The surface that this nanobody covered, on a Nudix hydrolase domain-containing protein from the Patescibacteria group, was rich in charge. Glutamates from a helix and nearby loops formed an acidic patch, and beside it lay strands bearing lysines, leucines and aromatic rings. All structures and binding outcomes described here were predicted by computer, and none came from an experiment.

Target sequence: MQNETSAGGVIVAEKNHELHVLLLKDKNGKWTFPKGLIEIGEKREVTATREISEEVGLKNLKLIAPLAPATYLYRWEGKLKKKTVHYYLFKGKGTELPTPQTEEGILQVRWIPFSEAEKIIGYPQTNKKLLRETMELLLTRHVIPPPRL

Starting nanobody: QVQLQESGGGLVMTGGSLRLSCAVSGRTLRRFIIAWFRQAPGKEREFVSGMRWGGDNTYSADSVKDRFTISRDKTKNTVYLQMNSLKPEDTAVYYCAAISRRYWDGFYNPKNADYWGQGTQVTVSS

Computed backbone of the complex, before any changes:
Amino acid sequence: MQNETSAGGVIVAEKNHELHVLLLKDKNGKWTFPKGLIEIGEKREVTATREISEEVGLKNLKLIAPLAPATYLYRWEGKLKKKTVHYYLFKGKGTELPTPQTEEGILQVRWIPFSEAEKIIGYPQTNKKLLRETMELLLTRHVIPPPRL
Amino acid sequence: QVQLQESGGGLVMTGGSLRLSCAVSGRTLRRFIIAWFRQAPGKEREFVSGMRWGGDNTYSADSVKDRFTISRDKTKNTVYLQMNSLKPEDTAVYYCAAISRRYWDGFYNPKNADYWGQGTQVTVSS
Repeated sequence: MQNETSAGGVIVAEKNHELHVLLLKDKNGKWTFPKGLIEIGEKREVTATREISEEVGLKNLKLIAPLAPATYLYRWEGKLKKKTVHYYLFKGKGTELPTPQTEEGILQVRWIPFSEAEKIIGYPQTNKKLLRETMELLLTRHVIPPPRL
Repeated sequence: QVQLQESGGGLVMTGGSLRLSCAVSGRTLRRFIIAWFRQAPGKEREFVSGMRWGGDNTYSADSVKDRFTISRDKTKNTVYLQMNSLKPEDTAVYYCAAISRRYWDGFYNPKNADYWGQGTQVTVSS
């Protein structure tokens, strides 16, 4: 049975005293996260780190936590197929310059202010949930200060 | 840039065999699945078989999985499709394609491939 499981990363960093998230623009012109197929015998978090390095060139990454997986169901040749992407939250360095892997159709890679990310994000049913979970997790784990009362 | 060139097509009798070759080049081939698609007259391109350049994982459509075998020779930068027990319904133009592992989430969708060869005709006579 073919394995249609991928892993990817949501990378956050402080830049200009503001939280940023790293987004790439895929070949469809949509802003999204780095991800790719899990190799046989590869742990999901290792895949996530590798795909970030290979797709967007970032190396200064600290794993914070897993995020909820993104699951897609589709029917092909009368069979129900499931695609799952296992995302991980990383802390990066906002001063690190990303480099798009253009041979794979990655058009741009940018640090986007987190406050603007939901406005521009593609594939919103999945990616907006990832952004919101990221913020909740950063606050809960005290990676950023809780809001004042 | 990834470049691909097919060869090895031709005319063959029902029950016969052919071996297709796909010569590949590119700086990041390990990032790609190299796949064979085919297109019969009046039909859409359909997935036949594929494999990762940088690994041993192979993928095959159910209609060919017992008859076709995909392999590669890294020293010759070539992917092969060994086609056995050929049937008239295997008649098609066969295309080699390269699909980034980022976009290979529906192995059967030719829209995910960014690089294509020119095609080689396979004709199976009854």

Residues are numbered sequentially along each chain, without an antibody numbering scheme. At the start, the binder's CDR1 loop faced the acidic patch, while CDR3 stretched from there to the target's K27, L37 and W76. Each variant was made from the best design so far, called the parent, and compared with it.

The variant T28R+R101W+Y103H was expected to be a much weaker binder than the starting design. In the parent, T28 hydrogen-bonded to the target's E103, R101 formed a salt bridge with target E39, and Y103 lay against target D26 and K27 while hydrogen-bonding to nearby backbone. The variant could not be placed reliably on the target, so its new contacts were unknown and no single swap could be blamed.

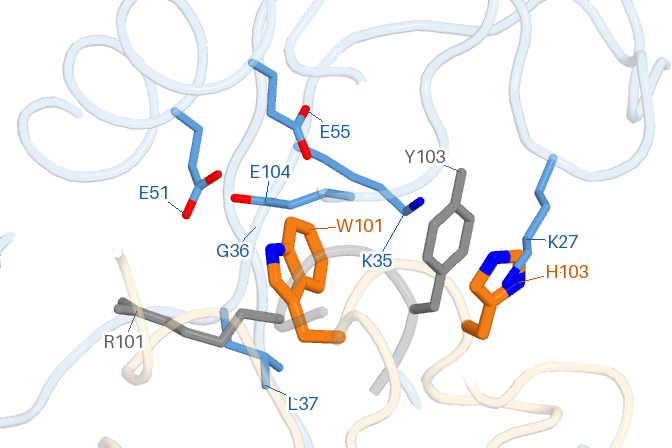
R101W and Y103H near target K27, L37, E51 and E55, with old side chains gray, new ones orange and target residues blue. Dashes in these pictures mark polar contacts in a single prediction; only those that persist from model to model count as bonds in the text.

R31S+F107L+Y115E was also expected to bind far more weakly. The binder's R31 had formed salt bridges with target E51, E54, E55 and E104, Y115 had hydrogen-bonded to the backbone of target E103, and F107 had only grazed the surface. No dependable model of the complex emerged. Removing a positive charge and adding a negative one beside so many glutamates was a plausible cause.

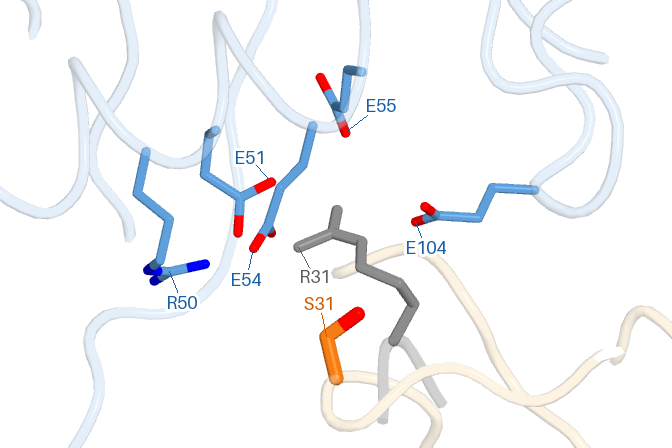
R31S, laid onto the parent's pose, with target R50, E51, E54, E55 and E104.

With S100D+D105V+G106T, the prediction was for a much weaker binder. The parent's S100 hydrogen-bonded to target E104, D105 touched target Y74 and K83, and G106 brushed that same tyrosine. The variant's position was uncertain, but an aspartate facing a glutamate may have turned a hydrogen bond into repulsion.

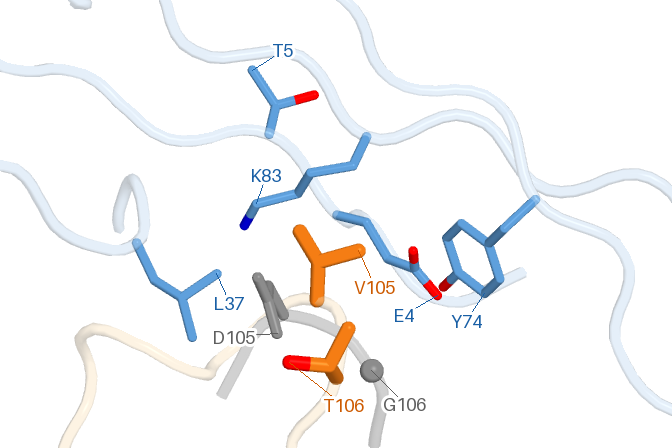
D105V and G106T, laid onto the parent's pose, near target E4, L37, Y74 and K83.

The single swap A113M was expected to give a stronger binder, and it became the parent. This CDR3 alanine had hardly reached target K27, and the methionine made no lasting contact. Elsewhere, the binder's V2 met target E103, R52 paired with target E4, and G106 gained a backbone hydrogen bond to target K81, while D62 and Y108 lost contacts. Any benefit was presumably indirect, perhaps through the shape of the loop.

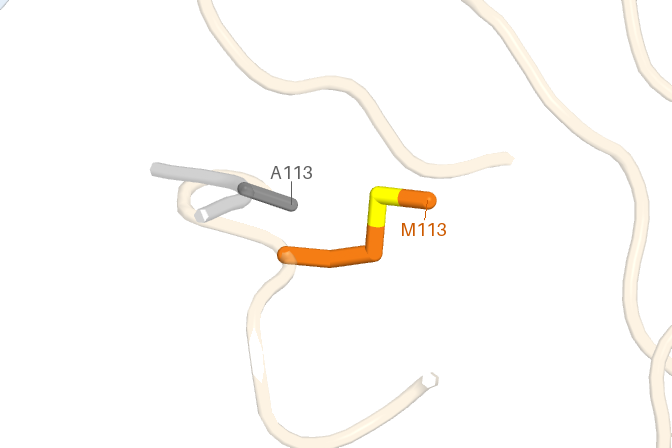
A113M, with no target residue close enough to be drawn.

For R30G+I99L+G106A, far weaker binding was predicted, and no trustworthy arrangement was found. The binder's R30 had bridged to target E39 and E54, I99 had skimmed target K27, and G106 had held its new bond to target K81. Glycine could not replace the arginine's charge, though the alanine might also have restricted the CDR3 backbone.

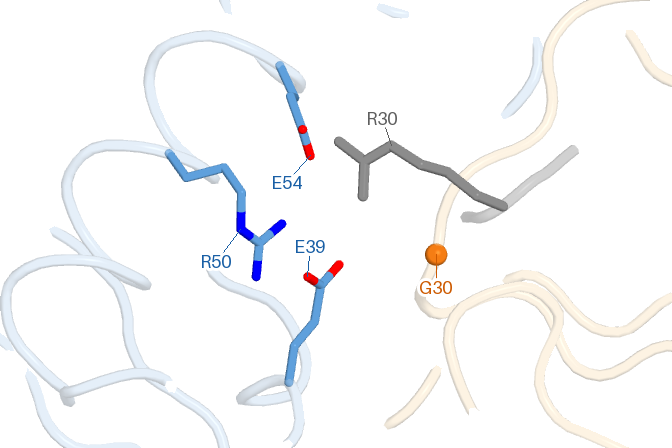
R30G, laid onto the parent's pose, with target E39, R50 and E54.

R52Y+W104D+P110A was expected to be a stronger binder and was carried forward. In CDR2, position 52 traded its salt bridge with target E4 for a ring resting on target L37. Position 104 left that leucine and, as aspartate, formed a salt bridge with target K83. A110 gave up the proline's contact with target W76, but the binder shifted and its framework F47 met that tryptophan. The new pairings made chemical sense, although their separate contributions were unknown.

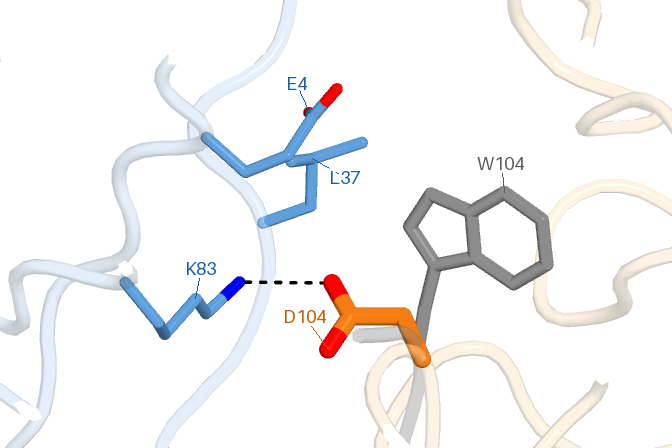
W104D with target E4, L37 and K83.

A much weaker binder was expected from R31K+F32Y+Y103D, which could not be positioned with any certainty. Lysine kept the charge of the binder's R31, but lacked the broad guanidinium group that suits a cluster of glutamates. F32 had leaned on target E103 and E104. At position 103, aspartate removed a ring and presumably brought a like charge toward target D26.

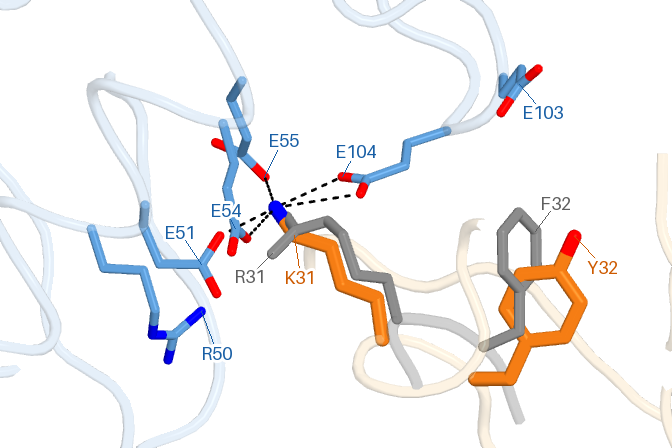
R31K and F32Y with target R50, E51, E54, E55, E103 and E104.

R30H+Y52W+Y103S was likewise predicted to bind much more weakly. In a shifted complex, H30 only brushed target E54, where arginine had formed salt bridges with both it and target E39. S103 kept none of the tyrosine's contacts with target D26, K27 and G105. W52 still covered target L37 and also reached target E39, so the losses at 30 and 103 seemed the likelier causes.

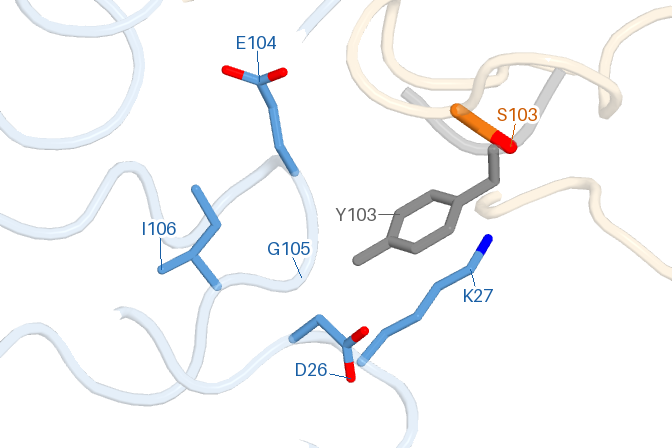
Y103S with target D26, K27, E104, G105 and I106.

On its own, R31W was expected to make a far weaker binder. A bulky, neutral ring replaced the arginine that had paired with target E51, E54, E55 and E104, and the model no longer settled on a credible placement. This isolated position 31 as sensitive, probably because the acidic cluster favored a long, positive side chain.

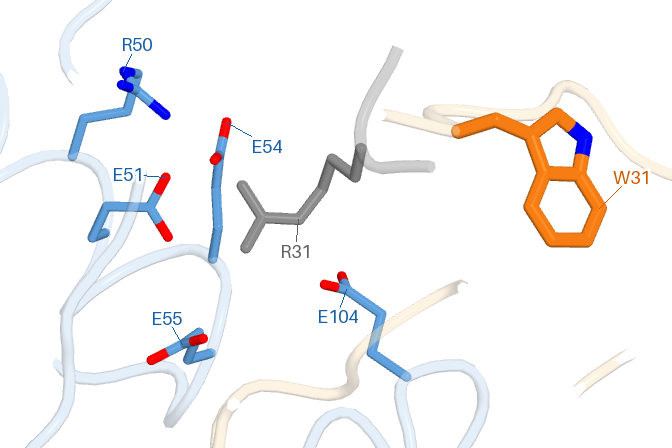
R31W, laid onto the parent's pose, with target R50, E51, E54, E55 and E104.

Y52H left the expected binding about the same, and the parent was kept. Histidine rested on target L37 just as tyrosine had, suggesting that either flat ring could cover this leucine.

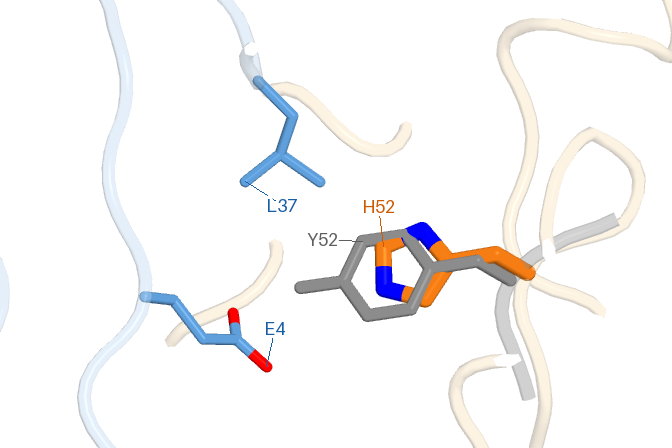
Y52H with target E4 and L37.

The combination R31G+T58S+D114L was expected to be a weaker binder. G31 lost the arginine's salt bridges and scarcely reached target E104, while position 58 had no persistent contact in either form. L114 exchanged the aspartate's salt bridge with target K27 for contact with target E104 and G105. Given the tryptophan result, losing R31 was the leading suspect, and it could have masked the leucine's effect.

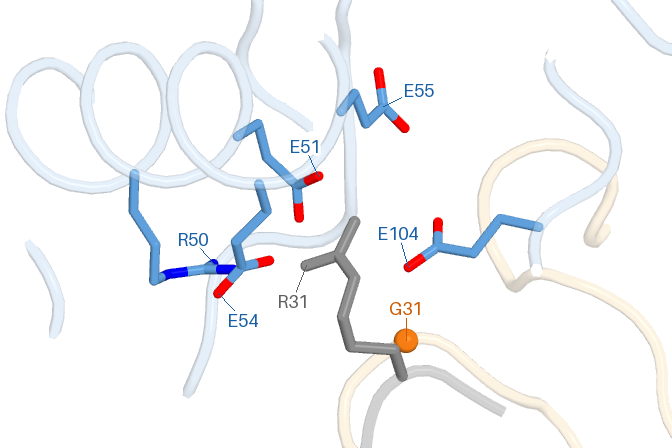
R31G with target R50, E51, E54, E55 and E104.

Y59R+R102E+Y108L gave a design expected to bind far more weakly, with no reliable placement. The parent's R102 lay against target L24, hydrogen-bonded to the backbone of target F33 and K35, and formed a salt bridge with target E55. Glutamate would probably repel that partner. The variant also removed Y59, which had hydrogen-bonded to target E4, and Y108, which had touched target W76.

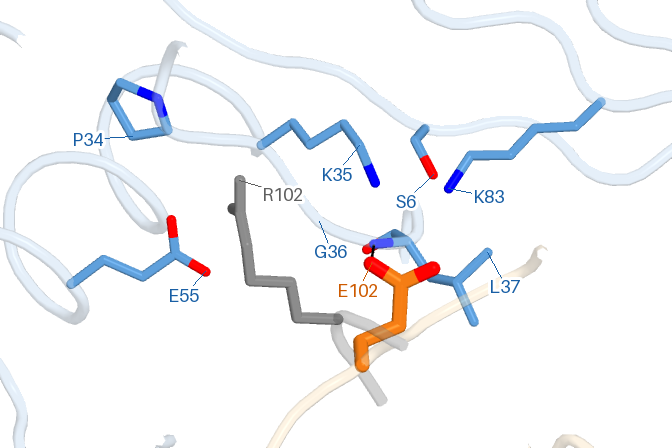
R102E with target P34, K35, G36, L37 and E55.

Much weaker binding was also the forecast for N57D+R101Y+Y115K. The binder's N57 had grazed target Q2 and E4, R101 had paired with target E39 and E51, and Y115 had bonded to the backbone of target E103. The new complex was too uncertain to read, but losing a positive charge between glutamates offered one explanation.

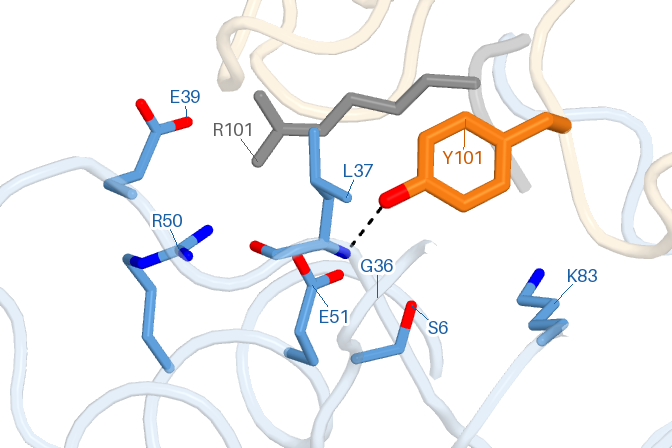
R101Y with target L37, E39, R50 and E51.

Y103L+Y108V+D114H was expected to be a much weaker binder, and its location on the target was unresolved. Aliphatic side chains replaced the binder's rings beside target K27 and W76, and histidine replaced the aspartate paired with that lysine. Leucine could not supply the hydroxyl of Y103. Every variant that changed this tyrosine fared badly, though always alongside other swaps.

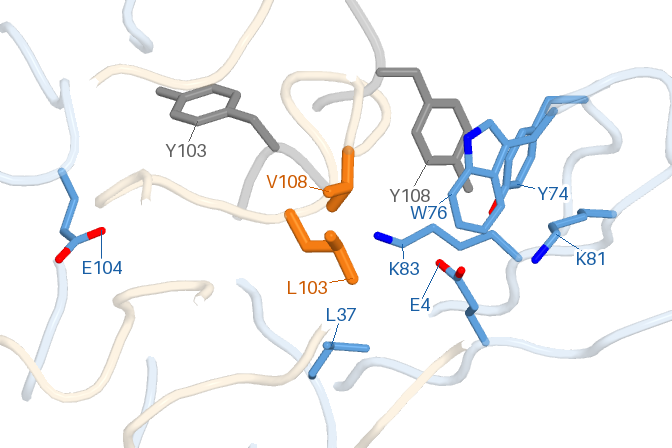
Y103L and Y108V with target Y74, W76, K81, K83 and E104.

With D105Y, the design was expected to be neither a clearly stronger nor a clearly weaker binder, so the parent stayed. Both side chains lay against target Y74. The aspartate had no salt bridge to lose, and the added ring found no new partner, which may explain the tolerance.

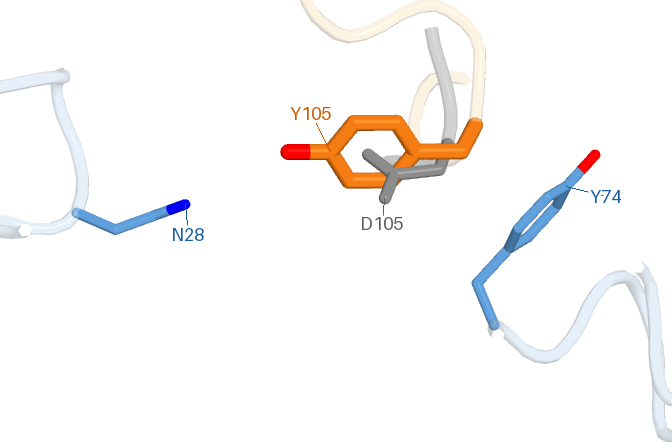
D105Y with target N28 and Y74.

R101E+D104W+A110P, which undid two earlier swaps, was predicted to be a weaker binder. E101 touched target G36 and L37, but lost the arginine's salt bridges and sat near the like-charged target E51. W104 kept only a backbone hydrogen bond to target K83, and P110 made no stable contact. The binder shifted, and its F47 left target W76. Poorer charge matching at 101 and 104 could account for the decline.

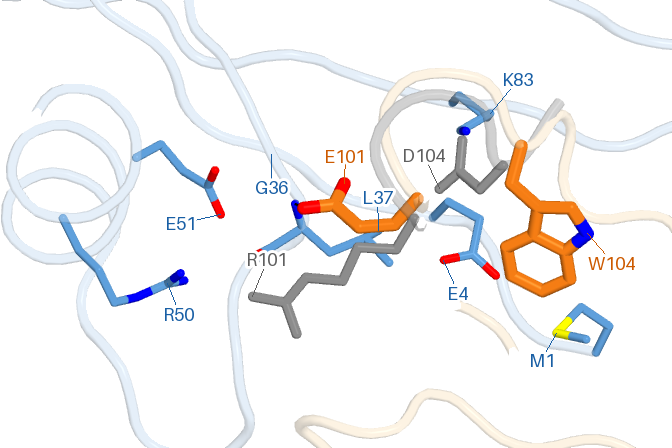
R101E and D104W with target E4, L37, R50, E51 and K83.

T28R+F32Y+D114L was expected to be a stronger binder and became the parent. Where threonine had only brushed target E103, R28 formed a salt bridge with target E104 and hydrogen bonds to target Q101 and the backbone of target E54. Y32 replaced the phenylalanine's nonpolar contacts with a hydrogen bond to the backbone of target E103. L114 again left target K27 for E104 and G105, while the binder's N112 lay against that lysine. Each swap had appeared in a losing variant, but here R31, R101 and Y103 were intact, suggesting that companion swaps had caused those setbacks.

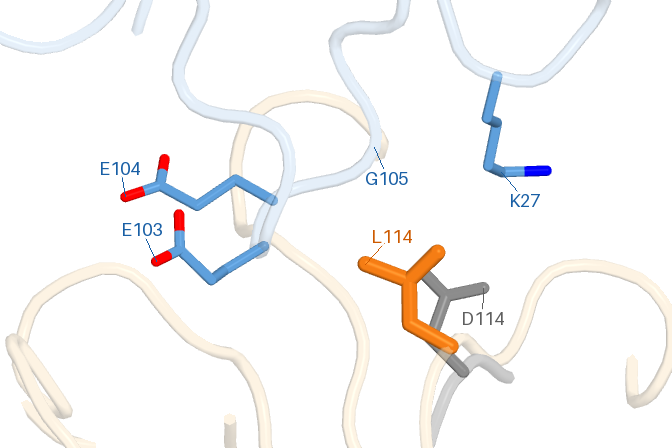
D114L with target K27, E103, E104 and G105.

This design was the best overall, carrying T28R+F32Y+R52Y+W104D+P110A+A113M+D114L. It was expected to be a far stronger binder than the starting nanobody, and its interface was modelled with confidence.

Final nanobody: QVQLQESGGGLVMTGGSLRLSCAVSGRRLRRYIIAWFRQAPGKEREFVSGMYWGGDNTYSADSVKDRFTISRDKTKNTVYLQMNSLKPEDTAVYYCAAISRRYDDGFYNAKNMLYWGQGTQVTVSS

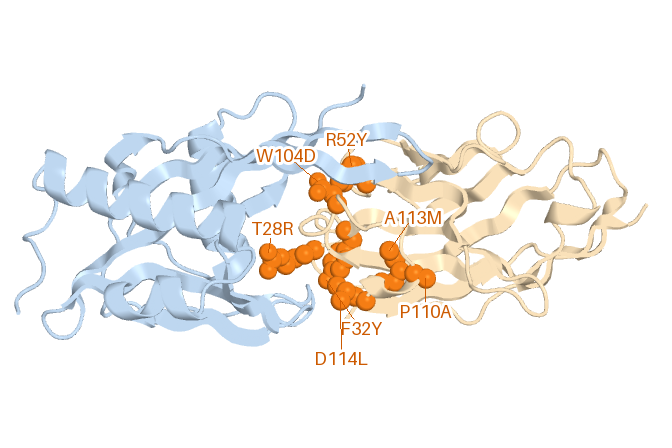
The whole final complex, with the target pale blue, the binder pale orange and side chains that differ from the start as orange spheres.

Above all, the predictions favored arginines facing the target's acidic patch of E39, E51, E54, E55 and E104, despite the nearby target R50. The binder's R31 had the most direct support, while the case for R28, R30, R101 and R102 rested on contacts and combined swaps. Tyrosines at binder positions 32, 103 and 115 suited the exposed backbone around target K27, E103 and G105.

Around that core, the favored design had a ring at 52 over target L37, an aspartate at 104 facing target K83, and aromatic residues at 47, 59 and 108 against target W76. Leucine at 114 fitted beside target E104 and G105, methionine at 113 seemed to help indirectly, and position 105 accepted aspartate or tyrosine. The predictions argued against removing the central arginines, placing acidic side chains opposite the target's glutamates, or giving up the binder's Y103.